Student: What is the target, and where does the binder sit on it?

Tutor: It is a DUF4362 domain-containing protein from Jeotgalibacillus. The binder, a nanobody, lies across several of its strands and the loops around them. All structures and binding effects discussed here are predicted computationally, and none is measured.

Student: Here are the sequences, each numbered sequentially rather than by an antibody scheme.

Target: MVKKLTLLLTLLLLSACASNNLENTTEVKVSFWKGEEPGSKKDIIQEEKDVDVFVSSTADAEELEPARVIKTAPLLQYSLVQDEEVLDYHLWISENDEGYIQSLRPEESRTYQLDTSSIESLKNLLLENDNEVLLDEISFE

Starting nanobody: QVQLVESGGGLVQAGGSLRLSCAASGFESSPGSMYWYRQAPGKEREWVAAILLWGGREEYADSVKGRFTISRDNAKNTVYLQMNSLKPEDTAVYYCYVFAPFQYWGQGTQVTVSA

Here is the predicted structure of the unmutated complex.
């Protein structure tokens, strides 16, 4: 009984972070990586439909099973900007239609896999703006 | 090799002040967003404050808003946590953290606030 409640709390924590906080996002700030470090290229996304692509992609991502550690540097960092806080994530999208995110906060650092529709929508948004070349591949330990 | 080294902890009476430092080395340019966490005995590690990559936006946990101030000196690759109006509840080991591209933690600095 207690372990089932603990599991439910874990699921609620993941769902609560994904559903409750993300709905208040007013803009998305993007910082592109260059090699192993954040680069100088940045973008601000304020159109509601484009913000919604990031919000829904983040909310719909599912924990990767089994857990794996990504060794490839991310494509970019994105920040879901809300009134009182900013939620930061690393994003990986490859040319082979693999996509993942991780929260920069360690309590939520599990790797989450993006669903296919999220990968397509994010790719279209990023490539339409000519902002970034996708990763060749994503490596795990 | 990336390293984060905290300093500035110590013993202080309630109502007093301390300034913590976190020196980051091993980055070619910037460690990105930098975070302070703390862990009190018997409790889980909790977030305290952040200074974000984009625009240097500062964020604080509710329990420290108005008392703590985070700042960064980019020339020294160092982040600071100015802690004012300290309470016994602020007693903890304070950790510096970055995630760029991997998770990096400092070794921590002890802060003890006596009544």

What does S29V do in CDR1?

Tutor: It is predicted to weaken binding. The binder's Ser29 hydrogen-bonds to target Glu37 through both backbone and side chain. Valine has no hydroxyl to offer, a plausible cost, though the mutant cannot be placed reliably enough to confirm it.

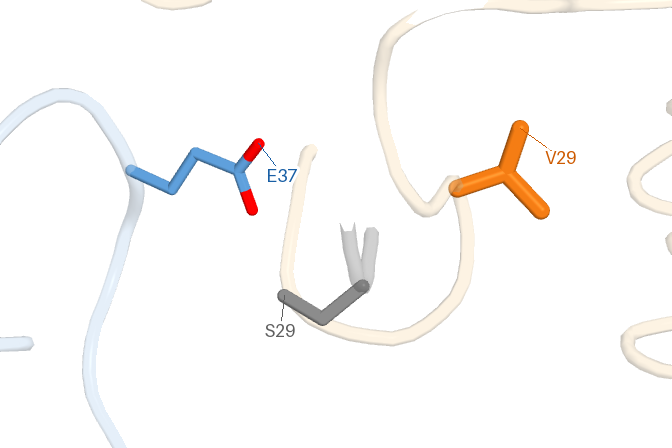
S29V overlaid on the earlier pose near target Glu37, with the old side chain gray, the new one orange and target residues blue. Only one of the repeated predictions is pictured each time, with dashes for its possible hydrogen bonds; the discussion ignores those that don't recur across predictions.

Student: What about P101D in CDR3?

Tutor: That is computed to be unfavorable. The binder's Pro101 rests against target Trp33, Glu36 and Ala73. Aspartate's own contacts are uncertain, but it would bring a negative charge near Glu36, so repulsion is a reasonable inference.

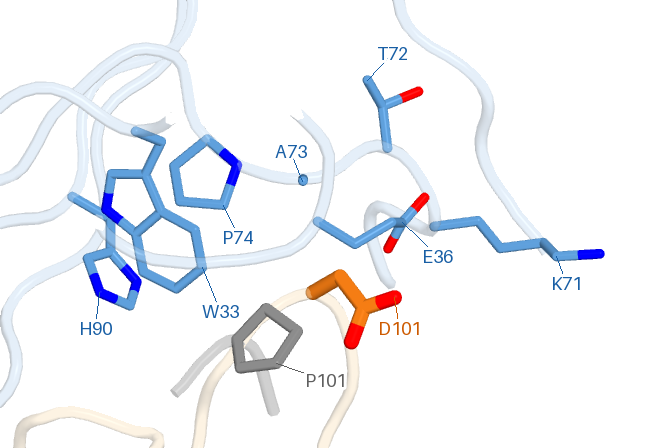
P101D among target residues including Trp33, Glu36 and Ala73.

Student: And E59H in CDR2?

Tutor: The modelled interface deteriorates. The binder's Glu59 hydrogen-bonds to the backbone of target Val86. Histidine differs in reach and geometry and may fail to replace that bond, although no dependable pose emerges.

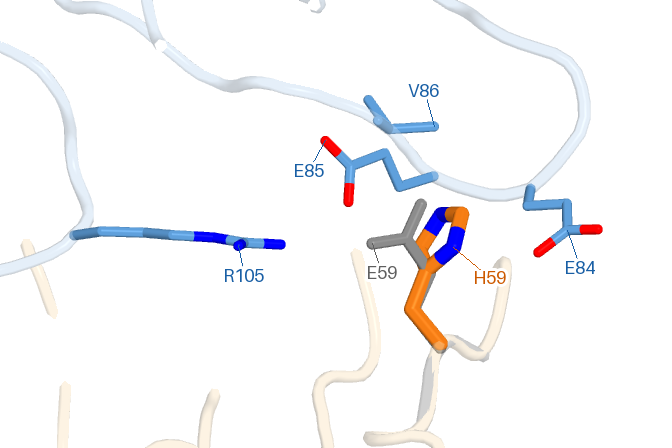
E59H overlaid on the earlier pose, with target Glu84, Glu85, Val86 and Arg105.

Student: How does S29G/L52F/F102I fare, with a mutation in each CDR?

Tutor: It is predicted to destabilize the complex. It removes the serine hydroxyl that bonds to target Glu37, enlarges the leucine lying against target Val86, and replaces the ring resting on target Lys71. With the new arrangement unresolved, no single mutation can be blamed.

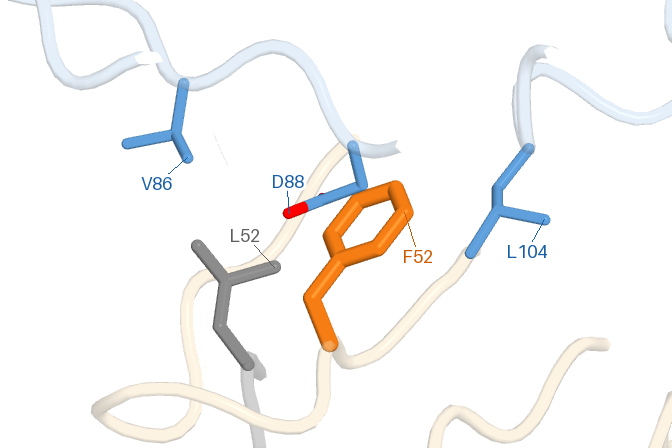
L52F with target Val86, Asp88 and Leu104.

Student: What happens with Q103Y in CDR3?

Tutor: It is predicted to be harmful. The binder's Gln103 only grazes target Pro106 and Ser109, and tyrosine's placement is unclear, so the contacts do not explain the loss.

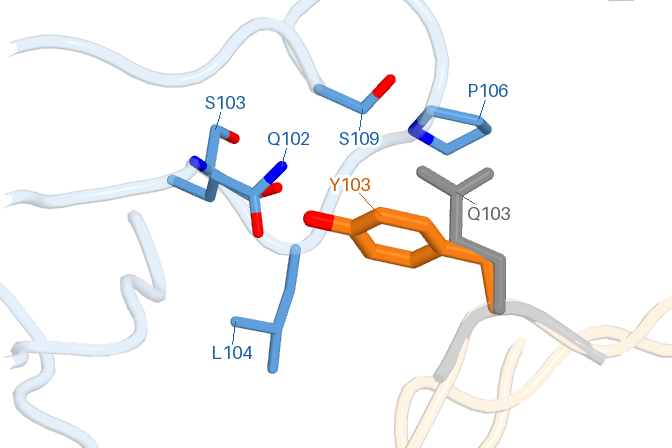
Q103Y overlaid on the earlier pose, near target residues including Pro106 and Ser109.

Student: And Y35D/L53F/Y97N, across the CDRs?

Tutor: This mutant is predicted to weaken binding greatly. In the starting nanobody, Tyr35 brushes target Asp88 and Leu104, Leu53 touches target Pro38, and Tyr97 bonds to the target's Leu104 backbone while lying against Pro106. Losing two rings and placing an acid near Asp88 could both hurt, but there is no trustworthy pose and the effects cannot be separated.

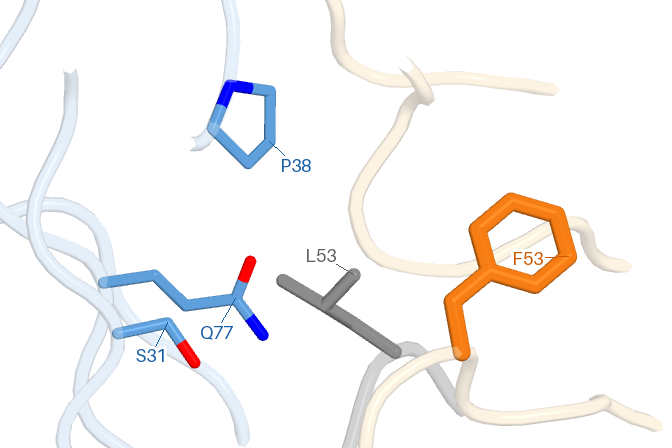
L53F overlaid on the earlier pose, with target Ser31, Pro38 and Gln77.

Student: What does P101M do in CDR3?

Tutor: It is predicted to strengthen binding greatly, and this mutant replaces the starting nanobody as the working design. Met101 keeps proline's contacts with target Glu36 and Ala73 and exchanges Trp33 for Thr72. The backbone of binder Ser30 also gains a hydrogen bond to target Glu37. A flexible, uncharged side chain may fit beside this acidic loop better than rigid proline or charged aspartate.

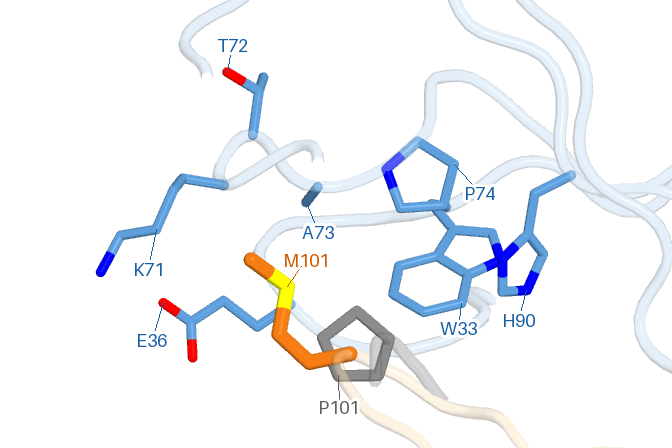
P101M among target residues including Trp33, Glu36, Thr72 and Ala73.

Student: On that background, what about L52Y/L53W/M101T?

Tutor: The modelled interface improves, and all three mutations enter the working design. In CDR2, Tyr52 retains the contact with target Val86 and adds a hydrogen bond to Arg105. Where leucine touched target Pro38, the broader Trp53 covers target Lys29, Val30, Ser31 and Lys42. In CDR3, Thr101 gives up target Thr72 and Ala73 but hydrogen-bonds to both the backbone and side chain of Glu36.

Meanwhile, binder Trp54 shifts from target Lys42 and Ile44 to Val81 and Val86, and binder Ser30 loses its new bond. Wider aromatic contact and added hydroxyls probably help, but the credit belongs to the combination.

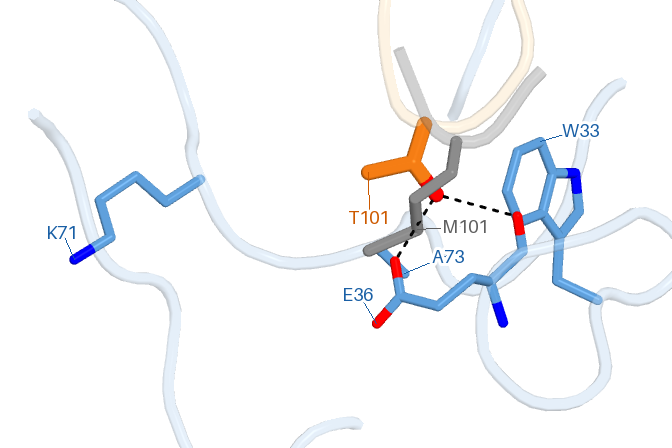
M101T with target Trp33, Glu36, Lys71 and Ala73, the old binder superimposed on the new pose.

Student: How does F27D in CDR1 compare with that design?

Tutor: It is computed to be strongly unfavorable. The binder's Phe27 lies against target Glu37. Aspartate would remove that ring and bring like charges together, a likely explanation, though the mutant's position on the target is uncertain.

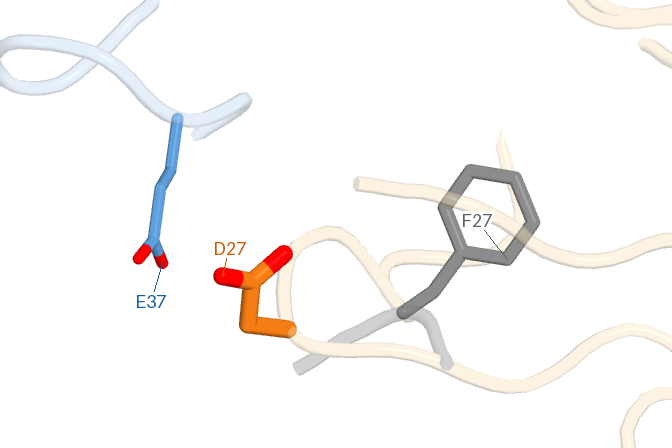
F27D beside target Glu37.

Student: And R57K in CDR2?

Tutor: It is predicted to destabilize the complex severely. The binder's Arg57 hydrogen-bonds to the target backbone at Gln82, Asp83 and Glu85 and leans on Val86. Lysine merely skims target Lys29, and binder Tyr35 and Tyr37 lose their packing against target Arg105 and Glu107, respectively. The charge is unchanged, so what seems to matter is arginine's flat guanidinium group, which can donate several hydrogen bonds at once.

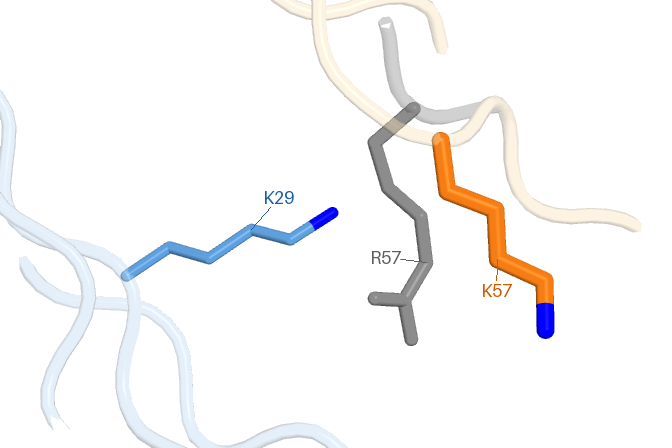
R57K with target Lys29, the old binder superimposed on the new pose.

Student: What comes of G32V in CDR1?

Tutor: It is predicted to be helpful and joins the working design. Neither glycine nor valine makes steady contact with the target here, so the effect looks indirect, perhaps through restricting the loop's shape. In CDR3, the Ala100 backbone gains a hydrogen bond to target His90, while Thr101 bonds to target Trp33 and touches Ala73. Binder Phe27 and Ser29 let go of target Glu37, so those contacts appear dispensable in this setting.

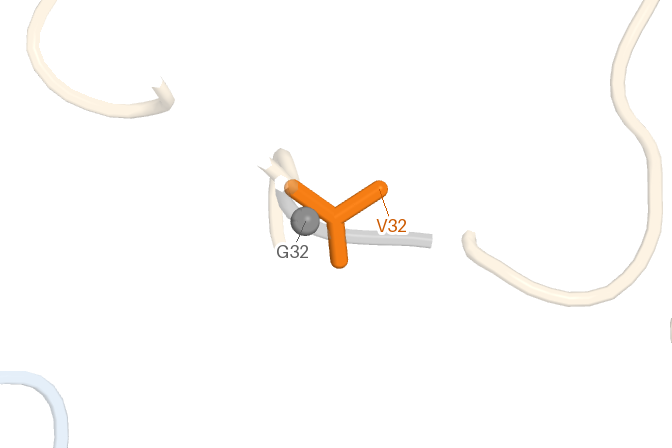
G32V, with no target residue close enough to be drawn.

Student: And its neighbor, P31L?

Tutor: That is predicted to stabilize the complex and is carried forward. Proline scarcely reaches target Lys42, whereas Leu31 settles against target Pro38 and Gly39 and makes a backbone hydrogen bond to Gln77. Replacing proline frees a backbone NH, and leucine extends the nonpolar reach. These gains apparently outweigh the loss of a backbone bond from binder Phe99 to target His90.

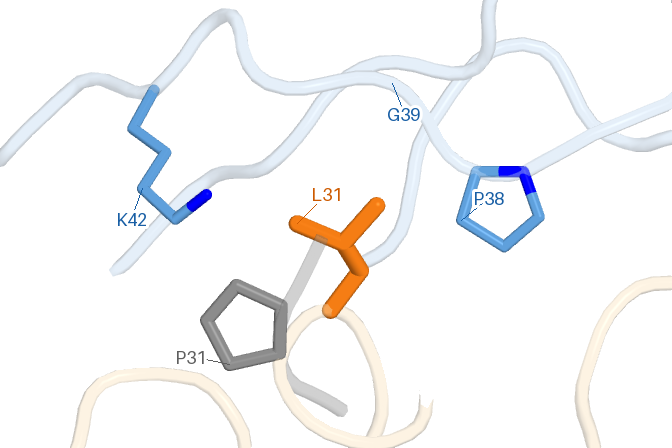
P31L with target Pro38, Gly39 and Lys42.

Student: What does F99L do in CDR3?

Tutor: The modelled interface deteriorates sharply. Leucine touches the same target residues as phenylalanine: His90, Gln102 and Leu104. However, binder Ala100 loses its bond to His90, and Thr101 loses its bonds to target Trp33 and the Glu36 backbone. A new bond from binder Trp53 to target Ser79 does not compensate. The flat ring may hold CDR3 where its neighbors can form their bonds.

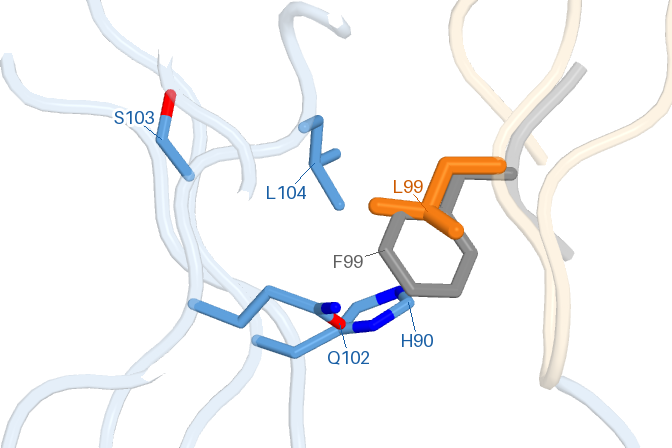
F99L with target His90, Gln102, Ser103 and Leu104.

Student: How about Y35Q in CDR1?

Tutor: It is predicted to be very harmful. In the working design, Tyr35 hydrogen-bonds to target Asp88 and lies along Arg105, while glutamine touches target Pro106 instead. Binder Trp47 and Tyr52 also lose their contacts with Arg105, and Tyr37 stops packing against target Glu107. This suggests that Tyr35 organizes a whole patch, which a polar group without the ring cannot do.

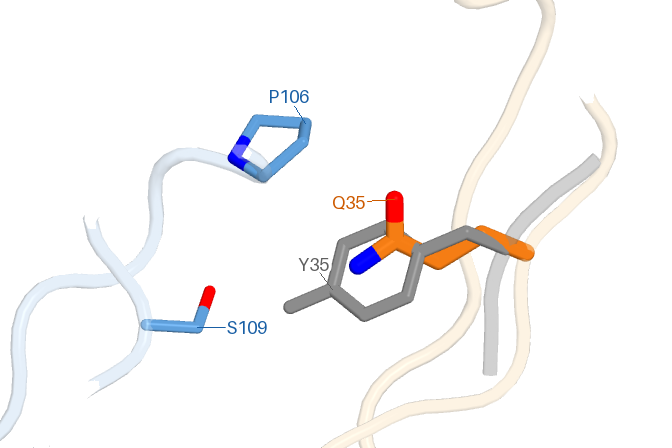
Y35Q with target Pro106 and Ser109, the old binder superimposed on the new pose.

Student: And Y35D on its own?

Tutor: It is computed to be highly unfavorable. No reliable pose is available, but aspartate, like glutamine, lacks tyrosine's ring and reach. It might be attracted to target Arg105, yet it would also face the like charge of Asp88.

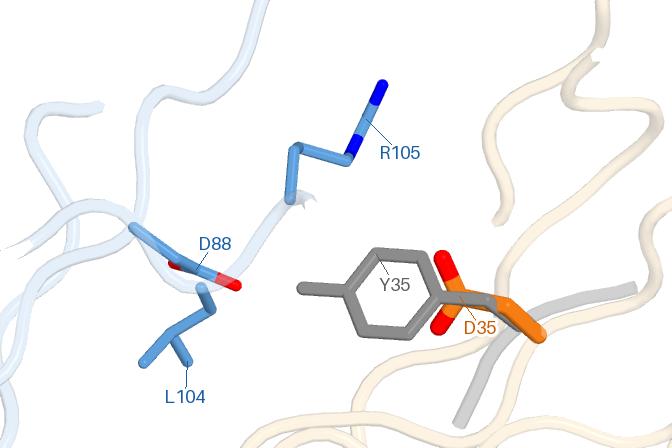
Y35D overlaid on the earlier pose, with target Asp88, Leu104 and Arg105.

Student: What is the effect of W54Y/R57N/A100W, in CDR2 and CDR3?

Tutor: It is predicted to weaken binding. Binder Tyr54 keeps target Lys29 and Val86 but loses tryptophan's contacts with Ser79 and Val81. Asn57 has no steady partner, where arginine bonded to the target's Gln82 and Asp83 backbone. Trp100 trades alanine's backbone bond to target His90 for packing against Trp33, Glu37 and Pro38 and a bond to the Glu36 backbone.

Binder Thr101 now touches target Trp33 without bonding to it or to the Glu36 backbone, and Val32 loses a contact it had acquired with target Pro38. Binder Trp53 gains a bond to target Ser79, and Glu59 a salt bridge to target Arg105. The losses seem to dominate, though no mutation is isolated.

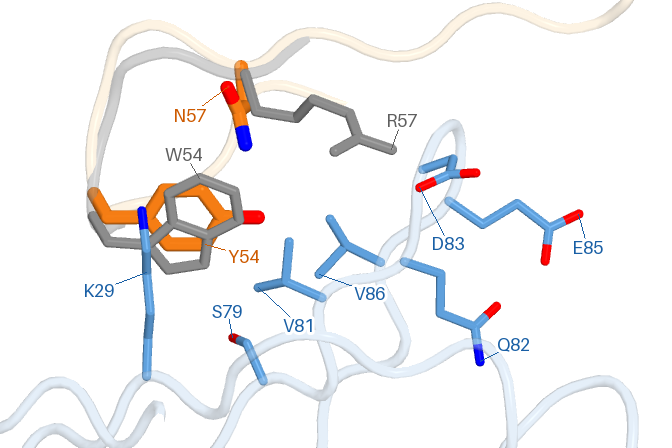
W54Y/R57N among target residues including Lys29, Ser79, Val81, Gln82, Asp83 and Val86.

Student: Which design is best overall?

Tutor: The one carrying P31L/G32V/L52Y/L53W/P101T, which has a confidently modelled interface and is predicted to bind far better than the starting nanobody.

Its sequence: QVQLVESGGGLVQAGGSLRLSCAASGFESSLVSMYWYRQAPGKEREWVAAIYWWGGREEYADSVKGRFTISRDNAKNTVYLQMNSLKPEDTAVYYCYVFATFQYWGQGTQVTVSA

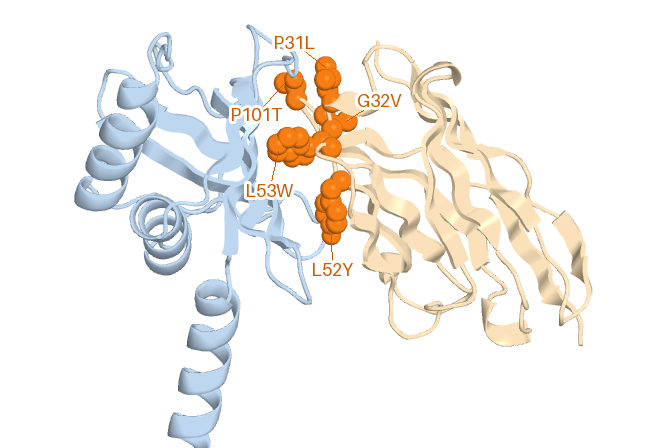
The whole final complex, with the target pale blue, the binder pale orange and side chains that differ from the start as orange spheres.

Student: So what does this target want from a binder?

Tutor: The predictions favor aromatic side chains over its strands: binder Trp53 near target Lys29 and Ser31, Trp54 at Ser79 and Val81, Tyr52 at Val86, and Phe99 at His90. Binder Tyr35 links target Asp88 and Arg105, while the binder's Tyr37, Trp47, Tyr97 and Trp105 line the target loop from Leu104 to Glu107. Of these rings, only Tyr35 and Phe99 are tested individually.

The target's backbone around Gln82 to Val86 suits arginine at binder position 57 and glutamate at 59. The models also prefer leucine at 31, valine at 32, and an uncharged methionine or threonine at 101. They argue against aspartate near the target's acids, at binder positions 27, 35 and 101, and against seemingly conservative swaps that discard the guanidinium of Arg57 or the ring of Phe99.